Designing a minibinder against an HTH arsR-type domain-containing protein

The target is a bacterial HTH arsR-type domain-containing protein.

Target sequence: MKLTEKKVADICKALGDPTRIKIIKLLSSRGRILCVGAIAHELGISQPAVSQHLKVLKSIGLIDDRRAGCHVHYCVCGDTLGQYKKEFDELFKLLGRCCSHLYEDD

Starting minibinder sequence: SRNLETLASLASRLARNPTEESVEDLVEFIKSSEPSTEELLFVSLYILVQALDRDEESDRFAGRAMRRIAEVLERRSG

Backbone model:
Amino acid sequence: MKLTEKKVADICKALGDPTRIKIIKLLSSRGRILCVGAIAHELGISQPAVSQHLKVLKSIGLIDDRRAGCHVHYCVCGDTLGQYKKEFDELFKLLGRCCSHLYEDD
Amino acid sequence: SRNLETLASLASRLARNPTEESVEDLVEFIKSSEPSTEELLFVSLYILVQALDRDEESDRFAGRAMRRIAEVLERRSG
């Protein structure tokens, strides 16, 4: 995947909303796959509002979805961060303290 | 590498002291040093990572910094 100014701008726009940062923090701090309902409960906002935020985060590749039974669950996309690993070893060293949380299974 | 070190330092300061001044310091450096696209992605992800253990005020100013970085990138391409 090529890194372009447009891609970086889109990522920055998606993260320019504190609610979306809170969603990333929630998914990262637990290393878990959470459904819309769980995210909405933790943040105290409606499920439709969470769904719209998740659509934005998914559109830029920061989160991914997984089906688990009748629900869709979300997690931080470690594959997106890993795609830059070969080219940005120093970046991943700086992020290393948090990477175990992003890839950790329950 | 020197841009990365300064960007990381400014992002850390923003995380520890989430104020308009911290955002402005970061943005002014970005405007003056014209970091590469890769450096801007790095600082953006670093701001996010630095905010992970912090409060809602940190989330607010991290978001503001992200919007400012997006504006800089859009002006470069426009």

All structures and binding effects described here are computer predictions, not measurements.

1. Changing binder Gly63 to Thr, in helix 4, leaves predicted binding about the same. Glycine only grazes the target, whereas threonine packs against target Gly16, Asp17, Pro18 and Ile21. Binder Asp59 and Met66 lose some packing, which may offset the gain. The starting design remains the template, the best design so far and the basis for the next change.

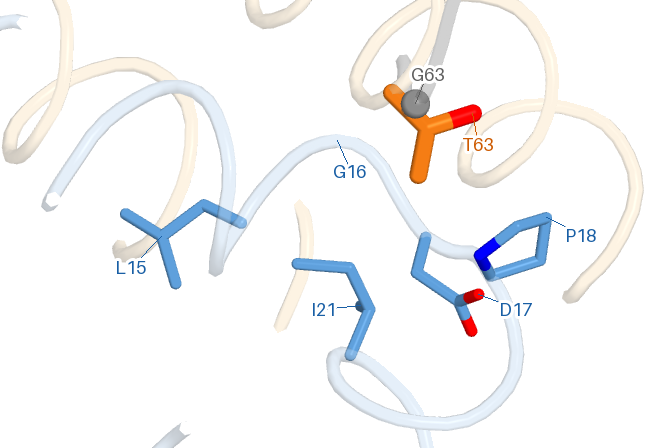
Gly63 to Thr near target Gly16, Asp17, Pro18 and Ile21, with the old side chain gray, the new one orange and target residues blue. These views use one predicted model apiece and draw its polar contacts as dashes; the text goes by what most predictions agree on, which may be fewer bonds.

2. With binder Ala51 to Asp in helix 3 and Arg60 to Phe in helix 4, the design ranks lower. Position 51 keeps its backbone hydrogen bond to target Lys25, and position 60 still only brushes target Pro18. Elsewhere, binder Tyr46 gains target Phe88 while binder Glu38 loses target Leu3. These contacts do not explain the decline or show which change causes it.

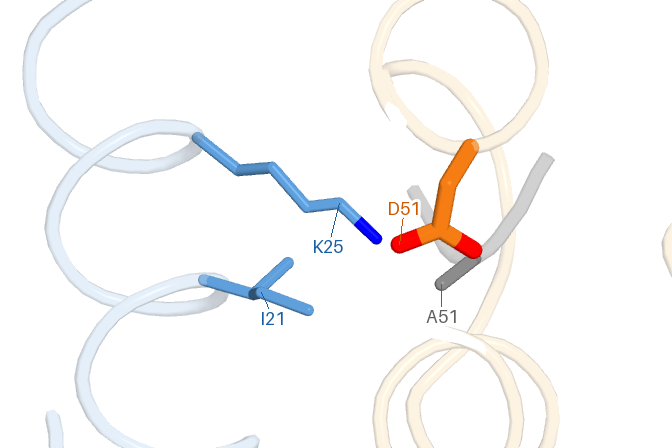
Ala51 to Asp, with target Ile21 and Lys25.

3. Binder Gly63 to Asn is predicted to bind far more weakly. The complex cannot be modelled with confidence, so there are no new contacts to interpret. Since threonine is tolerated here, one possibility is that asparagine's longer polar side chain fits poorly so close to the target backbone around Gly16.

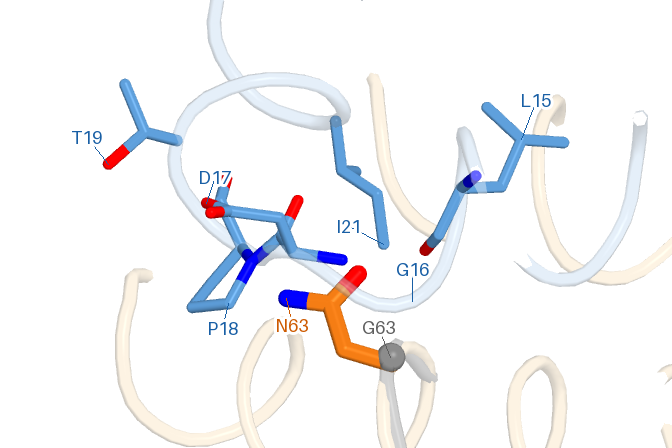
Gly63 to Asn, overlaid on the template's pose, with target Leu15 through Thr19 and Ile21.

4. Computed binding goes down when binder Glu74, in helix 4, becomes Gln. Glutamate packs against target Lys13 and forms a salt bridge with it, while glutamine makes only glancing contact with target Ala9 and Lys13. Binder Met66 also loses target Cys12. Glutamate and glutamine have nearly the same shape, so the negative charge is probably what matters.

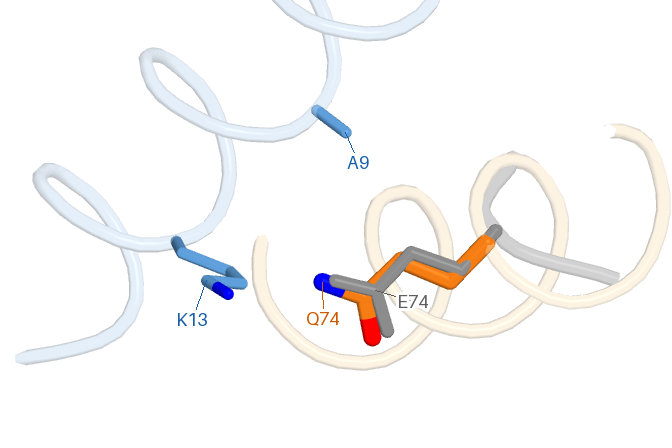
Glu74 to Gln, with target Ala9 and Lys13.

5. Binder Thr37 to Leu, in helix 3, is predicted to bind more tightly. Threonine packs only on target Glu5; leucine reaches target Leu3, Thr4, Glu5 and Val8, although binder Leu41 gives up its own contact with Val8. The larger nonpolar side chain probably covers this partly hydrophobic patch more fully. This design becomes the template.

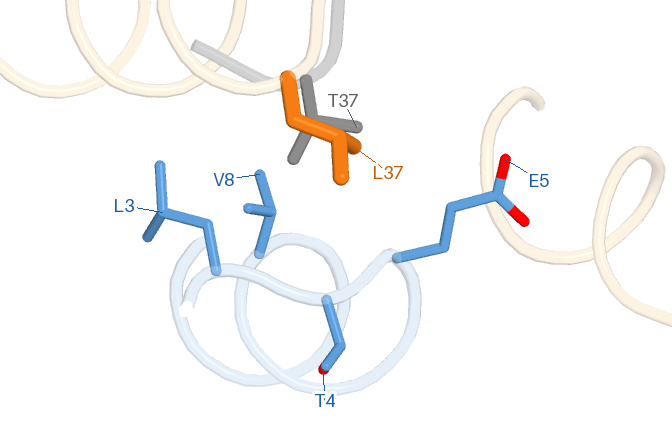
Thr37 to Leu, with target Leu3, Thr4, Glu5 and Val8.

6. Together, binder Ser44 to Phe in helix 3 and Ala70 to Arg in helix 4 are predicted to be very harmful, and no reliable complex emerges. In the template, Ser44 lies just within reach of target Cys12, and Ala70 packs on target Cys12 and Lys13. Either large replacement could crowd this surface, and arginine might also repel Lys13, but their effects cannot be separated.

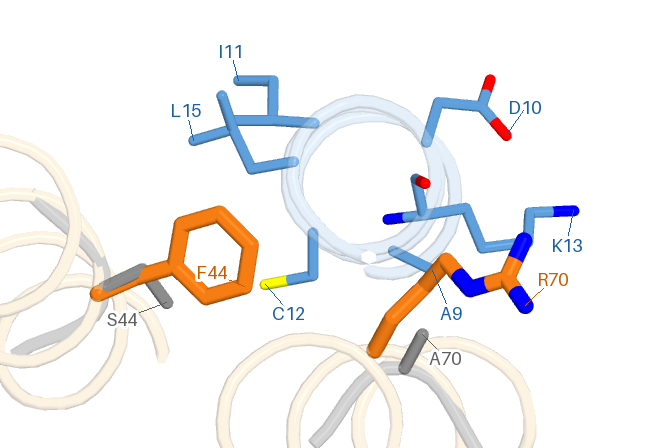
Ser44 to Phe and Ala70 to Arg, overlaid on the template's pose, with target Ala9, Cys12, Lys13 and Leu15.

7. The design with binder Met66 to Gln, in helix 4, ranks higher. Both side chains pack on target Cys12 and Leu15, and no new hydrogen bond appears, so the contacts leave the gain unexplained. Glutamine has a similar length to methionine and keeps the packing despite its polar tip. Gln66 joins Leu37 in the template.

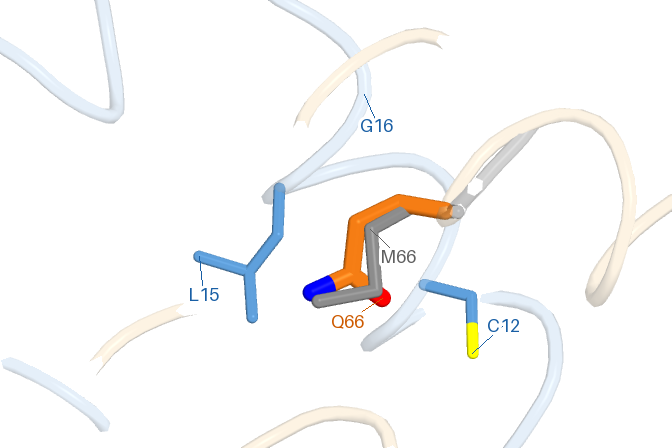
Met66 to Gln, with target Cys12, Leu15 and Gly16.

8. Binder Leu4 to Arg in helix 1, combined with Asp59 to Ile in helix 4, is predicted to bind better. Leu4 has no stable target contact, whereas arginine packs on target Glu87 and forms a salt bridge with it. Asp59 packs on target Pro18, Ile21 and Lys25, with a salt bridge to the lysine; isoleucine gives up that bridge and packs on Pro18, Ile21 and Lys22. Binder Leu52 also gains target Ile24, while binder Ala51 loses its backbone hydrogen bond to Lys25. The new charge pair, the more hydrophobic packing, or both could account for the gain. Both changes enter the template.

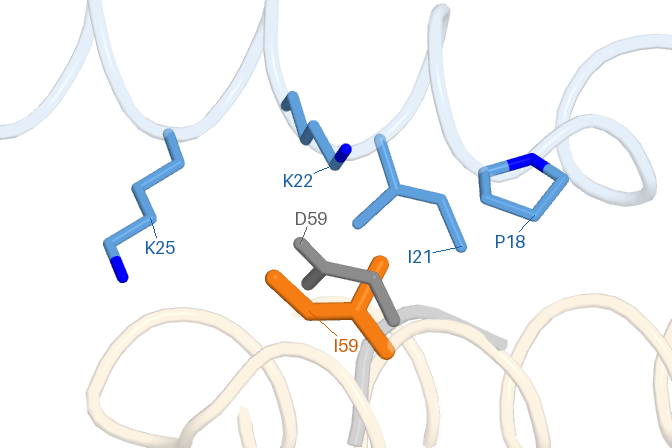
Asp59 to Ile, with target Pro18, Ile21, Lys22 and Lys25.

9. Pairing binder Leu52 to Ile in helix 3 with Gly63 to Ala in helix 4 leaves computed binding essentially level. Isoleucine keeps leucine's contact with target Lys25 but loses target Ile24, and the backbone hydrogen bond from binder Arg54 to Lys25 disappears. Alanine adds packing on target Gly16, Asp17 and Pro18. The changes may cancel, or each may matter little. Neither is kept.

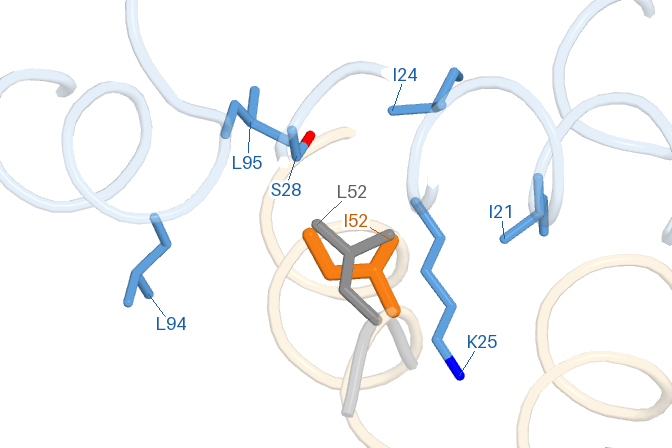
Leu52 to Ile, with target Ile21, Ile24, Lys25 and Leu95.

10. On its own, binder Gly63 to Ala is predicted to be harmless, though no improvement. The added methyl group again packs on target Gly16, Asp17 and Pro18, where glycine has little contact. As with threonine, touching more of the target brings no predicted benefit, and the template keeps glycine.

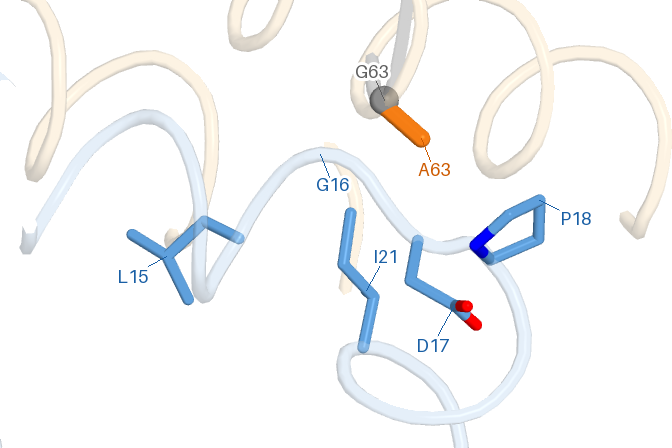
Gly63 to Ala, with target Gly16, Asp17, Pro18 and Ile21.

11. A design carrying binder Leu37 to Ile in helix 3 and Leu73 to Ile in helix 4 ranks alongside the template. Ile37 holds target Leu3, Thr4 and Glu5 but loses Val8. Ile73 keeps target Val8 and Ala9 and adds Glu5, and binder Leu45 picks up target Leu81. These similar nonpolar side chains appear to cover the patch about equally well. Both leucines stay.

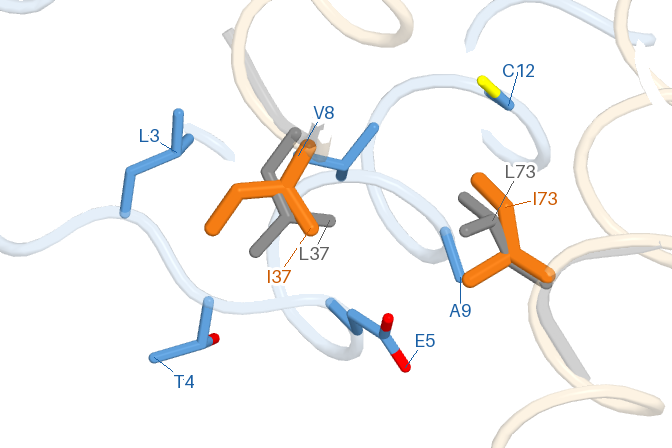
Leu37 to Ile and Leu73 to Ile, with target Leu3, Thr4, Glu5, Val8 and Ala9.

12. Binder Leu37 to Ile with Leu41 to Glu, both in helix 3, makes little difference to predicted binding. Ile37 again loses target Val8. Glu41 keeps leucine's packing on target Leu3 and Tyr84, loses Ile11, and hydrogen-bonds to target Gln83 and Tyr84. Binder Phe42 and Tyr46 leave target Leu91, while Phe42 gains Tyr84 and binder Leu45 gains target Thr80 and Leu81. The new contacts may compensate for the lost hydrophobic packing. The template is unchanged.

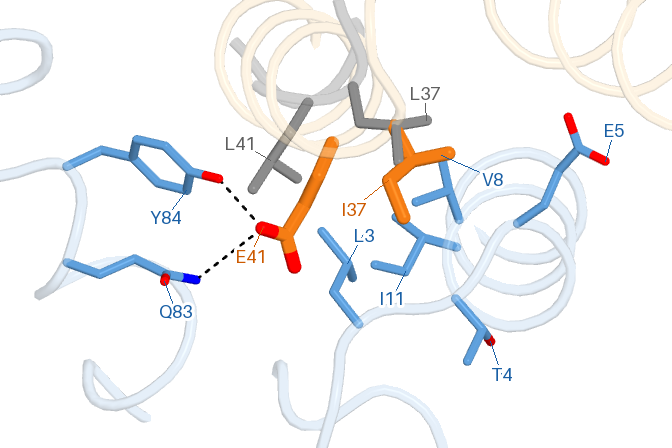
Leu37 to Ile and Leu41 to Glu, with target Leu3, Val8, Ile11, Gln83 and Tyr84.

13. Shortening binder Leu73 to Val has no clear effect on computed binding. Valine retains target Val8 and Ala9 and adds Glu5, which binder Ser77 now packs against too, while binder Glu38 loses target Leu3. This position seems to accept several branched nonpolar side chains. Leu73 is retained.

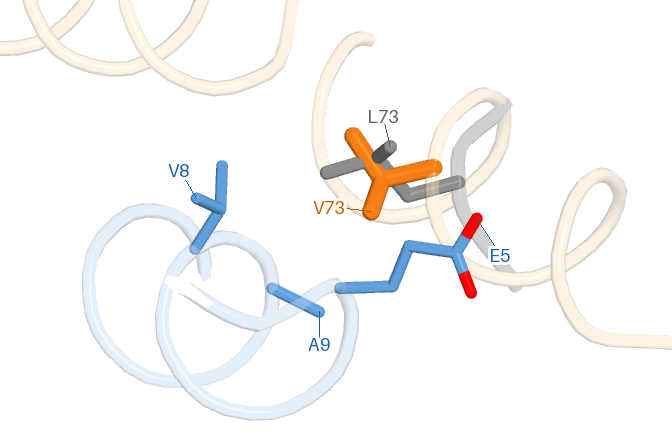
Leu73 to Val, with target Glu5, Val8 and Ala9.

14. Binder Leu52 to Ile, now alone, is predicted to bind about as well as the template. Isoleucine again keeps target Lys25 and loses Ile24, while binder Leu45 gains target Phe92. Both changes in design 9 are therefore neutral separately, which argues against a large gain masking a large loss. Leu52 stays.

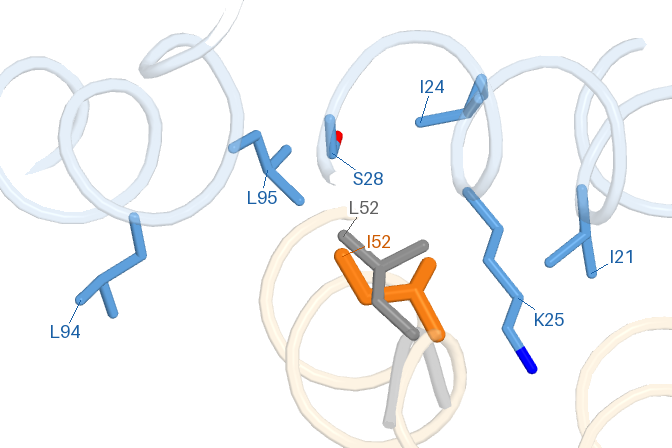
Leu52 to Ile, with target Ile21, Ile24, Lys25 and Leu95.

15. Predicted binding holds steady when binder Tyr46, in helix 3, becomes Ser. Tyrosine packs on target Leu91, which the much smaller serine hardly reaches. The ring's contact apparently contributes little, perhaps because binder Phe42 also covers Leu91. The change is not adopted.

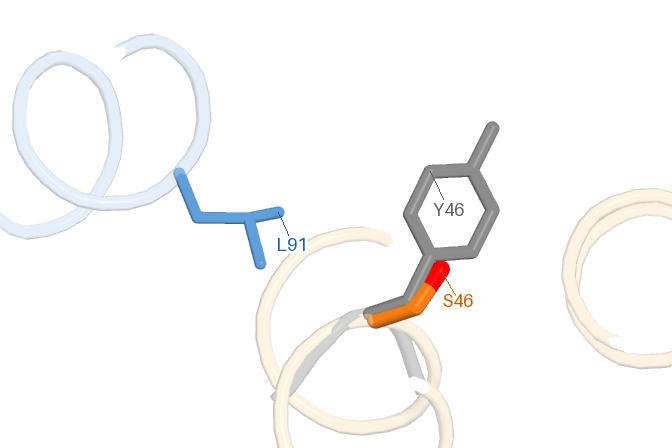
Tyr46 to Ser, with target Leu91.

16. With binder Phe42 to Glu and Tyr46 to Arg, both in helix 3, the design ranks about the same. Glu42 keeps target Phe88 but loses Leu91, while Arg46 packs on Leu91 as tyrosine does. Binder Leu45 gains target Leu91 and Phe92, possibly making up for the missing rings. Binder Glu38 loses target Leu3, and binder Arg4 comes near the like-charged target Lys85. The template keeps both aromatic residues.

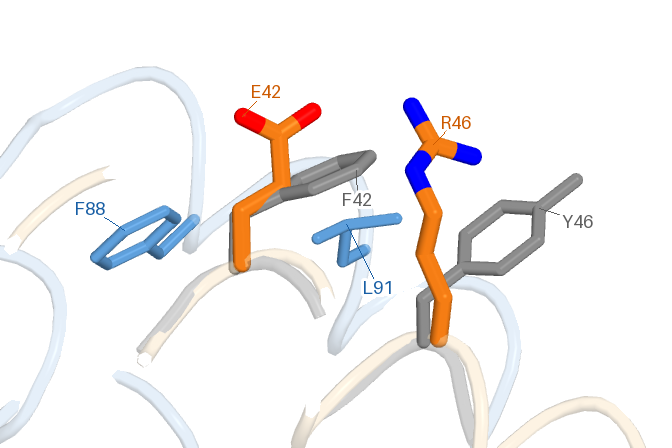
Phe42 to Glu and Tyr46 to Arg, with target Phe88 and Leu91.

17. Computed binding goes down sharply with binder Leu40 to Trp and Leu52 to Glu, both in helix 3. The variant's placement on the target is too uncertain to interpret. In the template, Leu40 only skims target Val8, and Leu52 packs on target Ile24 and Lys25. Tryptophan may be too bulky, or glutamate may be ill suited to a site that accepts leucine and isoleucine; either could be responsible.

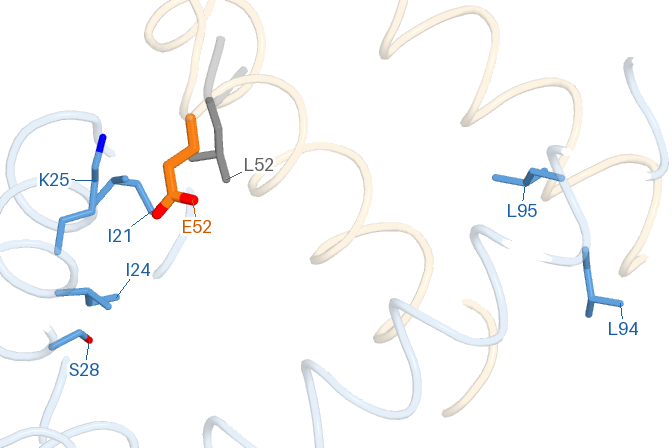
Leu52 to Glu, overlaid on the template's pose, with target Ile21, Ile24, Lys25 and Leu95.

18. Binder Ser77 to Arg, in helix 4, is predicted to be neutral. Serine scarcely meets target Glu5, whereas arginine packs on target Glu5 and Lys6 without forming a salt bridge. Binder Phe42 loses target Leu91. With both an acidic and a basic neighbor, the added positive charge may have little net value. Ser77 stays.

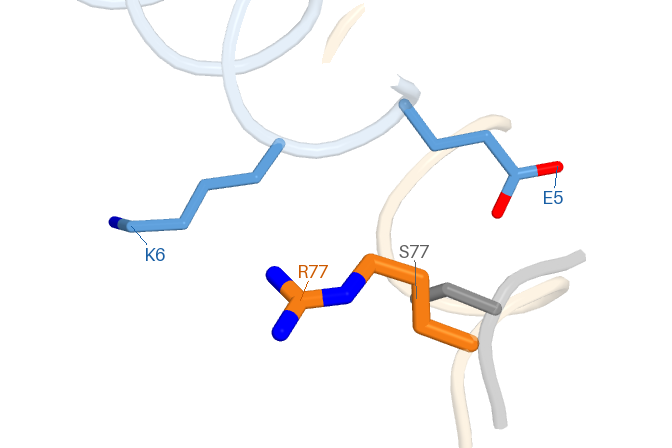
Ser77 to Arg, with target Glu5 and Lys6.

The best design overall is design 8, which carries Leu4 to Arg, Thr37 to Leu, Asp59 to Ile and Met66 to Gln. It ranks far higher than the starting design, and its interface is predicted with confidence.

Final minibinder sequence: SRNRETLASLASRLARNPTEESVEDLVEFIKSSEPSLEELLFVSLYILVQALDRDEESIRFAGRAQRRIAEVLERRSG

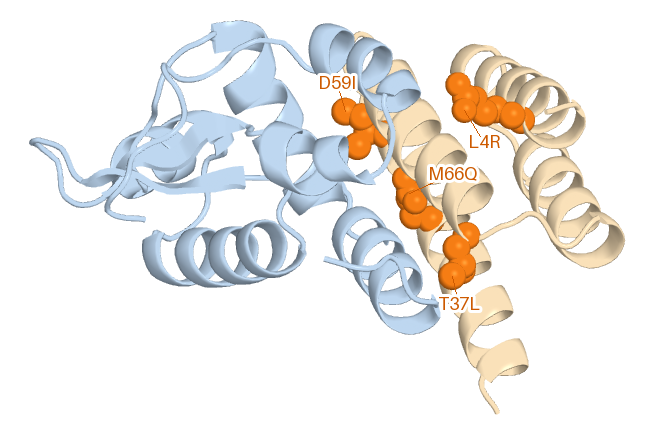
The final complex, with the target pale blue, the binder pale orange and side chains that differ from the start as orange spheres.

The predictions favor a binder that lays helices 3 and 4 across the target's hydrophobic surface, with complementary charges alongside. Binder position 37 does best with leucine or a similar side chain against target Leu3 through Val8, and position 73 accepts leucine, isoleucine or valine against target Val8 and Ala9. Binder Leu48, Val49 and Leu52 cover target Leu15, Ile21, Ile24 and Leu95, although only position 52 is varied among these. Glutamine is preferred to methionine at binder position 66, beside target Cys12 and Leu15.

Among the charges, the clearest preference is for binder Glu74 opposite target Lys13. Binder Arg4 opposite target Glu87 and binder Ile59 on target Pro18 and Ile21 are favored as a pair. The final model also holds a salt bridge from binder Glu56 to target Lys22, and hydrogen bonds linking binder Arg54 to target Lys25 and binder Arg67 to target Gly16, none of them tested directly. Binder positions 41, 42, 46 and 77 tolerate the polar replacements tried, without predicted gain.

The predictions favor keeping binder position 63 to glycine, alanine or threonine. They argue against asparagine there, against neutralizing Glu74, and against the binder combinations Asp51 with Phe60, Phe44 with Arg70, and Trp40 with Glu52.